The target is a glutaredoxin from Candidatus Nanohaloarchaea: MTEAEILTTPTCPHCTKLKEWMDQNGYDYTEVDPEEDTERAVELMRKSGERGVPQTFVGDEFVLGFRPDMVQELMEQSATADVKHR

The starting design is a 93-residue minibinder: PNKITIIFGDDDIEYILDLYEKLRKFLKKKGVKARIRVVDENGEEKEATVDPDNPEKQLGRVFLRRLMESPLPLEITIEFDEGFEEFLELLQQ

Co-folded model of the target and the binder:
């Protein structure tokens, strides 16, 4: 099961839109808020080198901003890899 | 009490994250409180006292979340109850 991590903040409108889009498409994800899971948020920002939100992490790849077509590509690409390695 | 003011004016995210790590570890190791004030380009100010027992959440709220939401530059002031000189030495590594 491919699960994304989405770096978010509570007041971010694009974060809300992305989560709604993920829900509508049945994509699994965990939200990472720097106040609620500070250490994971730091790890993610080190991986991307970016401070903006939202950031969607799938495996070793990430997408900055509200870009559902790019997120979809990563989610489907990782799902194929997960099946191969089971 | 001594304090340090740091201004982040660009996208050097690694330096900022290193500051977070050094501050977090220092507070836990010394068991001291810090007062953190963050002022953004628009003059909006947030302040918190960071408890050494569990500094991650408070630093996440007052420091990291502001870094992620606010326009640069950010002015960050850190004031310690004690240990300021030791923290300065840590920053210079």

The site on the target combines a helix (Thr38, Glu39, Val42, Met45, Arg46), the strand residue Leu7, and loops around Thr9, Pro34 and Arg51. It mixes nonpolar surface with an acidic side, including Glu35 and Glu36, and a basic side formed by the two arginines. The binder lays its first helix against the target helix, while its second reaches across to the loops.

All structures and binding changes here come from computation, not experiment. Each mutant is built on the best design so far, the current lead, and compared with it.

## Mutant 1: E56Y

With E56Y, predicted affinity falls sharply. In the binder's second helix, Glu56 rests against target Thr38 and makes a backbone hydrogen bond with it, but also sits near the like-charged Glu39. Tyrosine removes that charge, yet yields no reliable model of the complex. The ring may be too bulky here, and the starting design stays the lead.

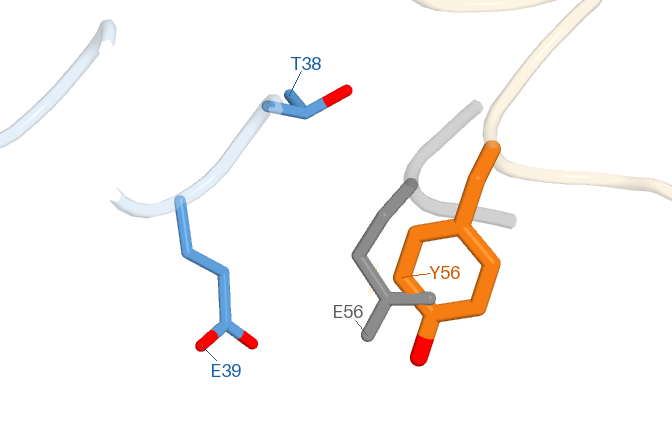
E56Y near target Thr38 and Glu39, with the old side chain in gray, the new one in orange and target residues in blue. Dashes in these pictures mark polar contacts in a single prediction; the text goes by what most predictions agree on, which may be fewer bonds.

## Mutant 2: K57R

K57R leaves predicted binding essentially unchanged. Lys57, in the second helix, lies against target Glu35 and forms a salt bridge with Glu36. Arginine bridges to both glutamates, but an added ion pair need not pay off, since it competes with water. Lysine stays.

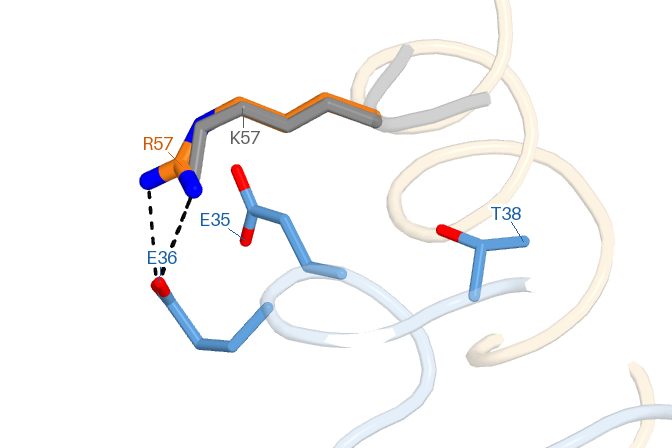
K57R with target Glu35, Glu36 and Thr38.

## Mutant 3: L17F and E56D

Together, L17F and E56D are far inferior by the score. Leu17, in the first helix, nestles against target Val42, Met45 and Arg46, with a backbone hydrogen bond to Arg46. Phenylalanine adds bulk there, while aspartate shortens the binder's reach toward Thr38. No dependable pose emerges, and this mutant alone cannot say which replacement is responsible. Both are dropped.

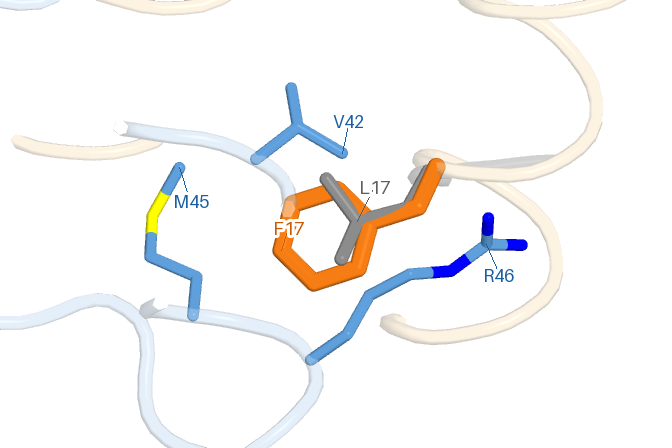
L17F with target Val42, Met45 and Arg46.

## Mutant 4: M68W

The modelled interaction gets much weaker with M68W. From the second helix, Met68 fits among target Leu7, Thr9, Pro34 and Met45. Methionine can bend to suit such a recess, whereas a large, rigid indole probably cannot. The mutant has no convincing docked position and is set aside.

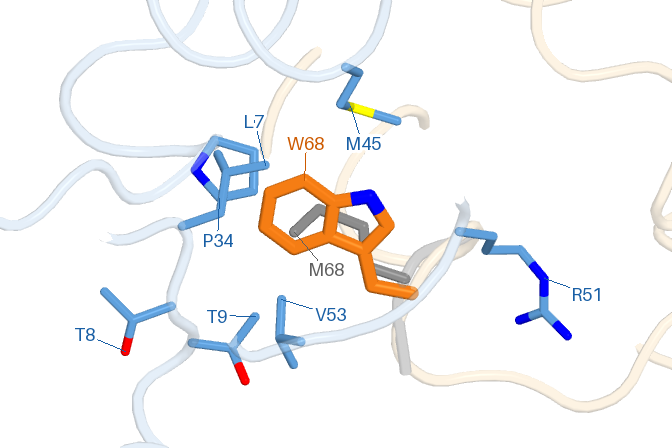
M68W among target Leu7, Thr9, Pro34, Met45 and neighbouring residues.

## Mutant 5: L67R

Predicted binding is greatly reduced by L67R. The neighbouring binder residue, Leu67, leans on target Arg51 and shares a backbone hydrogen bond with it. The mutant's placement is uncertain, but putting a charge where a nonpolar side chain covers the arginine is a plausible cause. Leucine stays.

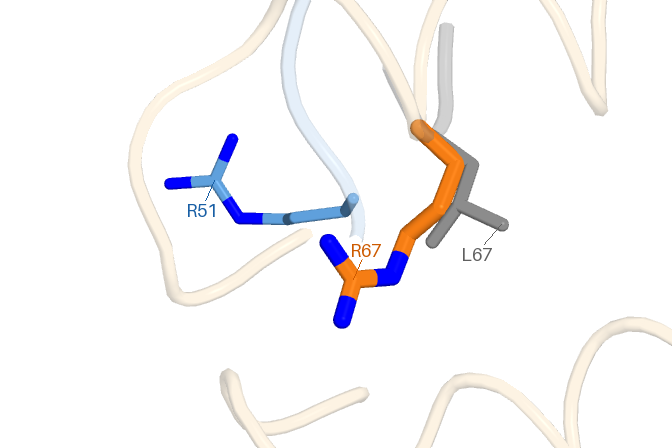
L67R beside target Arg51.

## Mutant 6: M68K

M68K sends predicted affinity steeply down. Lysine is long and flexible like methionine, but would bring a charge into the largely nonpolar recess by target Leu7 and Met45. Again there is no trustworthy pose, so Met68 is retained. With mutant 4, this suggests that both shape and polarity matter here.

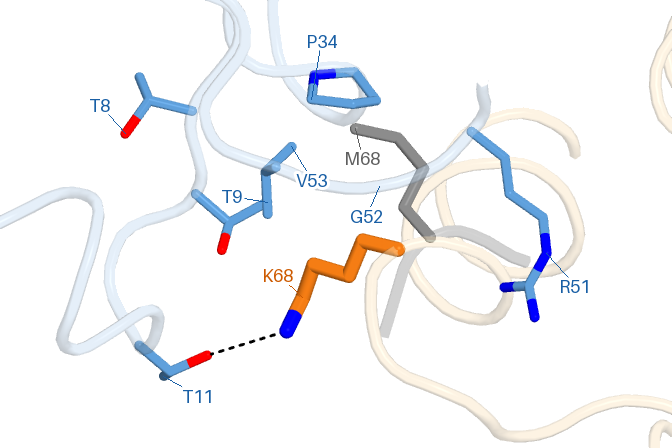
M68K near target Thr9, Pro34, Arg51 and surrounding loop residues.

## Mutant 7: R61H

By the score, R61H is about level with the current lead. Arg61, in the second helix, forms a salt bridge with target Glu35; histidine still touches that residue and hydrogen-bonds to it instead. Other contacts shuffle: binder Glu14 pairs with target Arg46, while binder Leu17 leaves Val42. A full positive charge seems unnecessary at 61, but the lead keeps arginine.

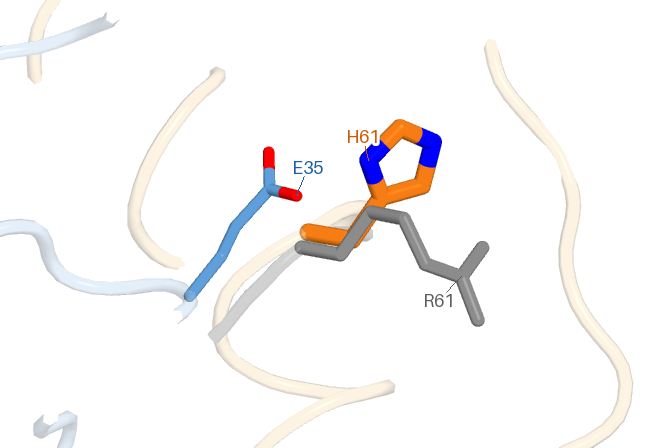
R61H beside target Glu35.

## Mutant 8: L64Y

L64Y makes the modelled interaction far weaker. Leu64, in the second helix, only grazes target Pro34, Thr38, Val42 and Met45. Such light contact can look like spare room, yet tyrosine gives no credible complex. The space is probably too small for an aromatic ring, and leucine remains.

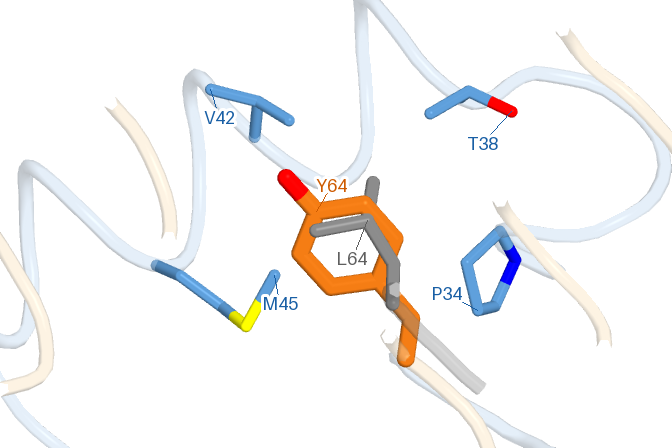
L64Y facing target Pro34, Thr38, Val42 and Met45.

## Mutant 9: I13L and L72M

Predicted affinity rises with I13L and L72M. In the first helix, Ile13 touches target Gly49 and Arg51, and leucine extends that contact to Glu50. In the loop after the second helix, Met72 lies against Arg51 as Leu72 did. Binder Asp10 also gains a salt bridge to Arg51, while Leu17 loses touch with target Val42. A closer fit around the Arg51 loop may explain the gain, though neither replacement can be credited alone. This mutant becomes the current lead.

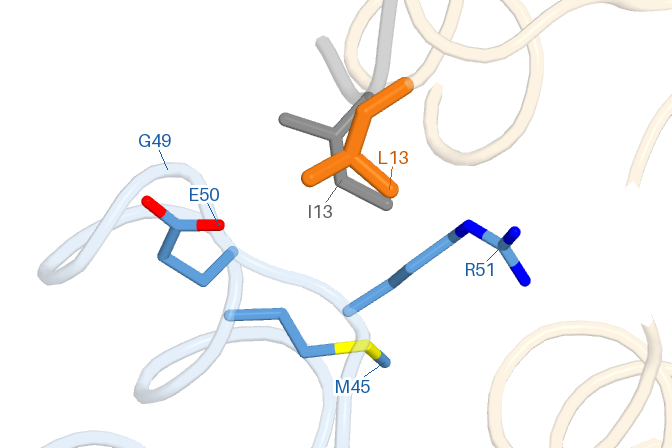
I13L with target Met45, Gly49, Glu50 and Arg51.

## Mutant 10: F80M

Predicted binding is improved by F80M. Position 80 lies in a binder loop, and neither phenylalanine nor methionine holds a lasting contact with the target, so the interface does not explain the result. An effect on the binder's own packing is possible. Met80 joins the current lead.

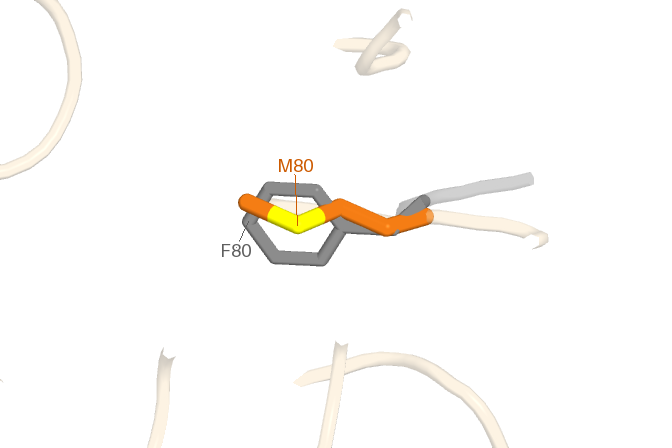
F80M, with no target residue near enough to draw.

## Mutant 11: R65I

R65I makes little difference to predicted affinity. Arg65, in the second helix, lies along target Thr9, Pro10, Pro34 and Glu35, with salt bridges to Asp33 and Glu35. Isoleucine keeps the threonine and proline contacts but gives up the acids, and binder Lys57 loses a bridge to Glu35 that it makes in the current lead. These ion pairs appear dispensable. The replacement is not adopted.

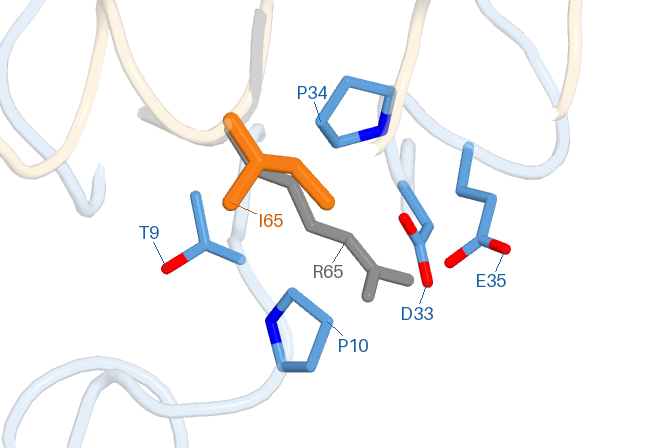
R65I with target Thr9, Pro10, Asp33, Pro34 and Glu35.

## Mutant 12: K57R

On the current lead, K57R neither strengthens nor weakens the modelled interaction appreciably. Lysine here already bridges to target Glu35 and Glu36, and arginine does the same, while binder Arg65 slips off Pro34. Either base seems to serve, and lysine stays.

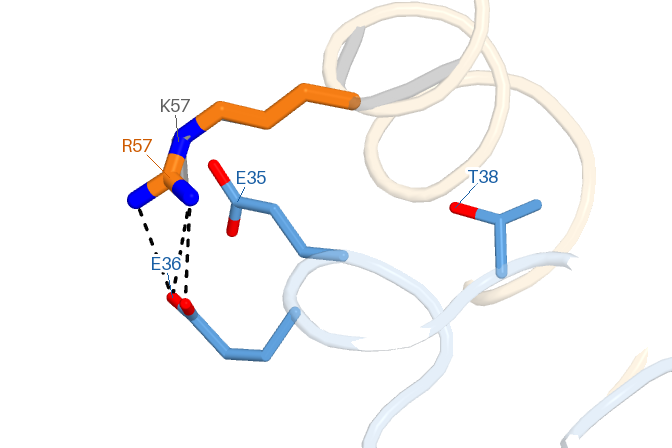
K57R near target Glu35, Glu36 and Thr38.

## Mutant 13: L64W

L64W is markedly inferior by the score. Leu64 now sits against target Pro34 and Val42, and tryptophan adds Glu35, Thr38 and Met45. However, the binder loses the salt bridge from its Asp18 to Arg46, the packing of its Tyr20 on Val42, and the backbone hydrogen bond from its Glu56 to Thr38. The ring may act as a wedge, consistent with the tyrosine result: more contact at one position can cost contact elsewhere. Leucine is kept.

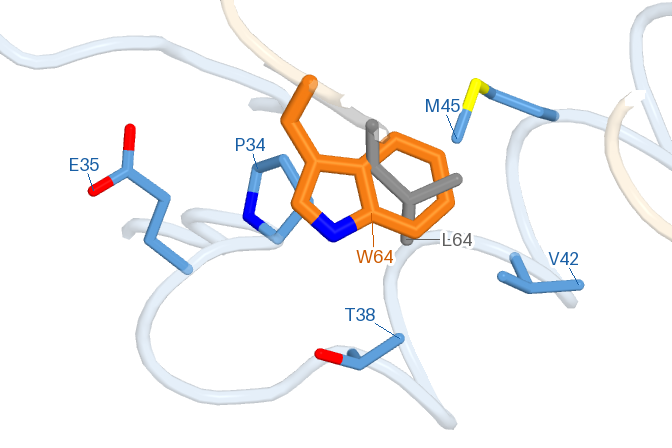
W64 of the L64W mutant with target Pro34, Glu35, Thr38, Val42 and Met45.

## Mutant 14: E56D

Predicted binding holds roughly steady with E56D alone. Aspartate merely brushes target Thr38, losing the backbone hydrogen bond, but also escapes the close approach to Glu39; the effects may cancel. Binder Lys57 and Arg65 shed some contacts too. This points toward L17F as the problem in mutant 3, although the background design differs. Glu56 remains.

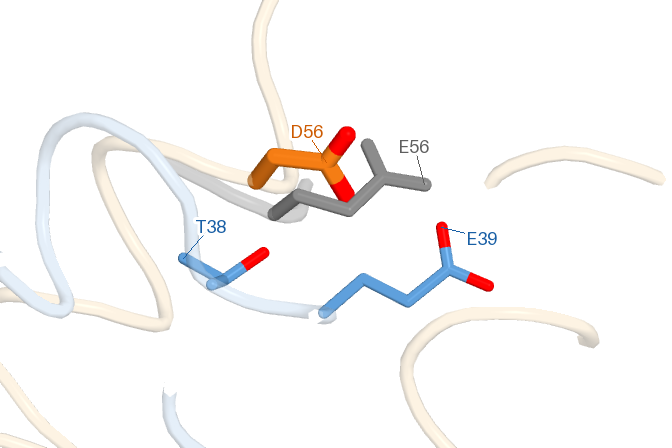
E56D beside target Thr38 and Glu39.

## Mutant 15: R66P

The modelled interaction gets stronger with R66P. Arg66, in the second helix, has no persistent target contact, and proline only just reaches target Arg51. The larger changes lie elsewhere: binder Tyr20 hydrogen-bonds to Glu39, binder Arg24 packs against it, and binder Glu56 settles onto Thr38. Meanwhile binder Lys57 loses its bridge to Glu35, and Arg65 lets go of Asp33 and Pro34. Proline restricts the backbone and usually disturbs a helix, so it may adjust how the binder sits. This is the new current lead.

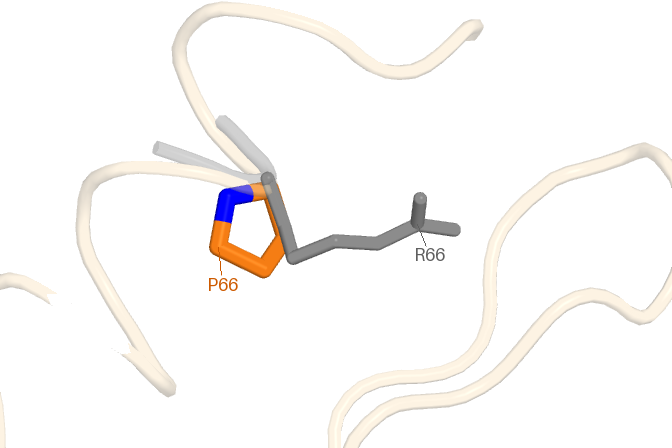
R66P, with no target residue close enough to show.

## Mutant 16: S70Q

With S70Q, predicted affinity stays about where it was. Ser70, in the loop after the second helix, makes a backbone hydrogen bond with target Arg51, and glutamine preserves it. A bond made through the main chain can be indifferent to the side chain, which may explain the tolerance. Serine is retained.

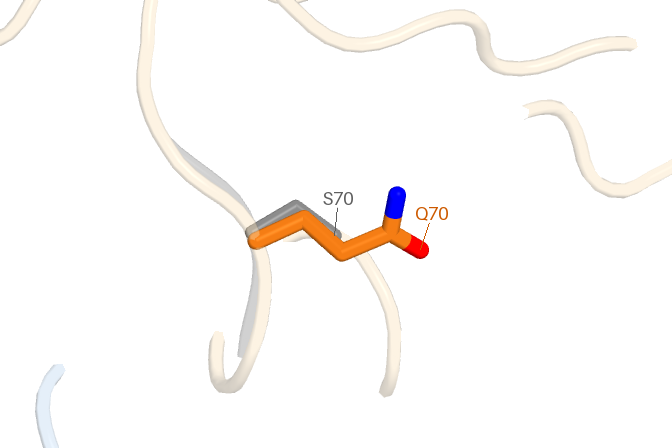
S70Q, shown without target residues because none is near enough.

## Mutant 17: G83A

G83A scores much like the current lead. Neither glycine nor alanine at this binder loop position engages the target consistently, and the added methyl group has no evident effect. Glycine stays.

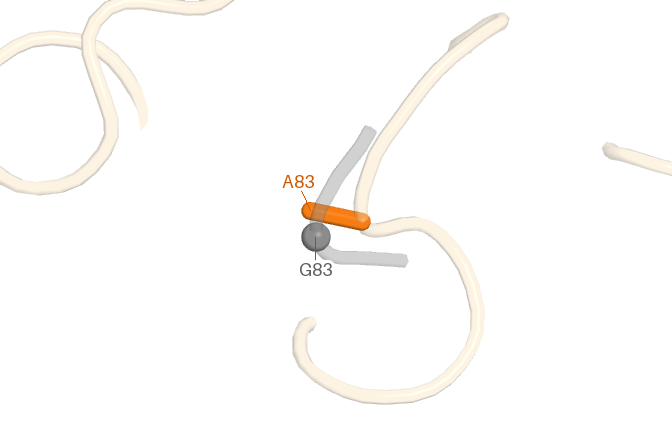
G83A, too far from the target for any of its residues to be drawn.

## Mutant 18: L67D

Predicted affinity drops heavily with L67D. In the current lead, Leu67 packs against target Met45 and Arg51 and keeps its backbone hydrogen bond with Arg51. Aspartate might seem a natural partner for arginine, but the binder shifts, and Asp67 hydrogen-bonds to target His14 instead. Binder Asp10 loses its bridge to Arg51, and Tyr20 and Arg24 lose contacts with Glu39. Since both charges fare badly, position 67 probably needs a nonpolar side chain. Leucine stays.

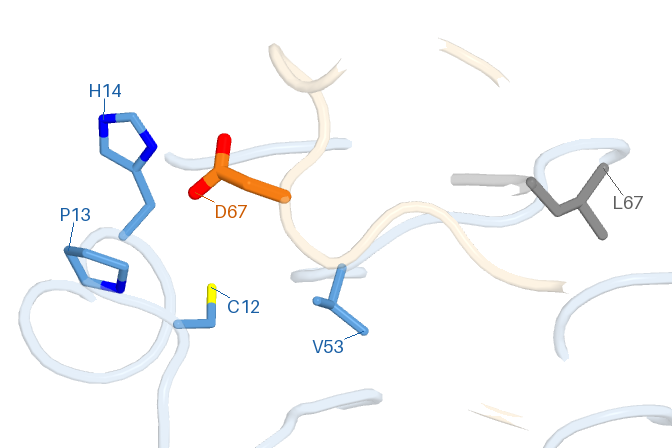
L67D with target Cys12, Pro13, His14 and Val53, the old binder overlaid on the new pose.

## Mutant 19: K57R

In this background, K57R leaves predicted binding practically unchanged. Arginine keeps lysine's salt bridge to target Glu36 but no longer rests on Glu35. The two bases again look interchangeable, and the replacement is not carried forward.

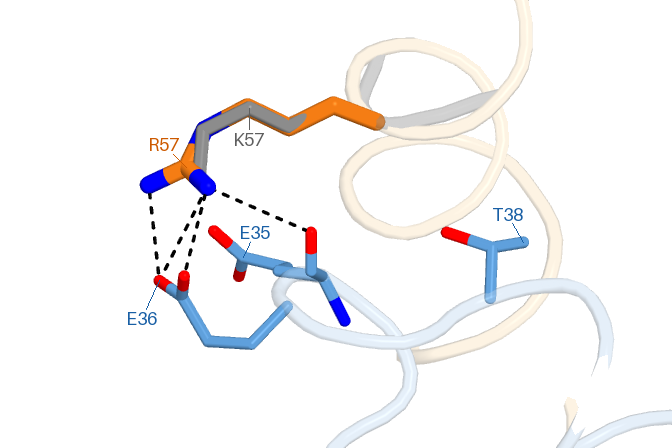
K57R alongside target Glu35, Glu36 and Thr38.

## The resulting design

The best design is mutant 15, which carries I13L, R66P, L72M and F80M. It is far superior to the start by the score, and its interface is predicted with confidence.

Its sequence is: PNKITIIFGDDDLEYILDLYEKLRKFLKKKGVKARIRVVDENGEEKEATVDPDNPEKQLGRVFLRPLMESPMPLEITIEMDEGFEEFLELLQQ

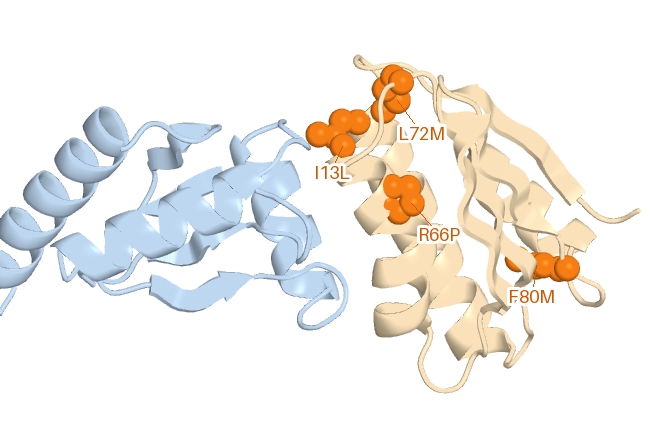
The whole final complex, with the target in pale blue, the binder in pale orange and side chains that differ from the start as orange spheres.

## What this target wants

The predictions favor a centre of medium-sized nonpolar side chains. On the binder, Met68 fills the recess by target Leu7, Thr9, Pro34 and Met45; Leu64 meets Pro34 and Val42; and Leu67 and Leu17 cover Met45 and the neighbouring arginines. Around target Arg51, the favored design combines packing from Leu13 and Met72, a salt bridge from Asp10, and backbone hydrogen bonds at 67 and 70.

Polar partners line the edges: binder Asp18 for target Arg46, Tyr20 and Arg24 for Glu39, and Glu69 for Thr9 and Thr11, though none is tested by replacement. Binder positions 57, 61 and 65, facing the acidic loop, tolerate the alternatives tried, and extra salt bridges there bring no predicted gain. Pro66 and Met80 are favored despite little or no direct contact.

The predictions argue against charges at binder positions 67 and 68, and against large aromatic rings at 56, 64, 68 and probably 17.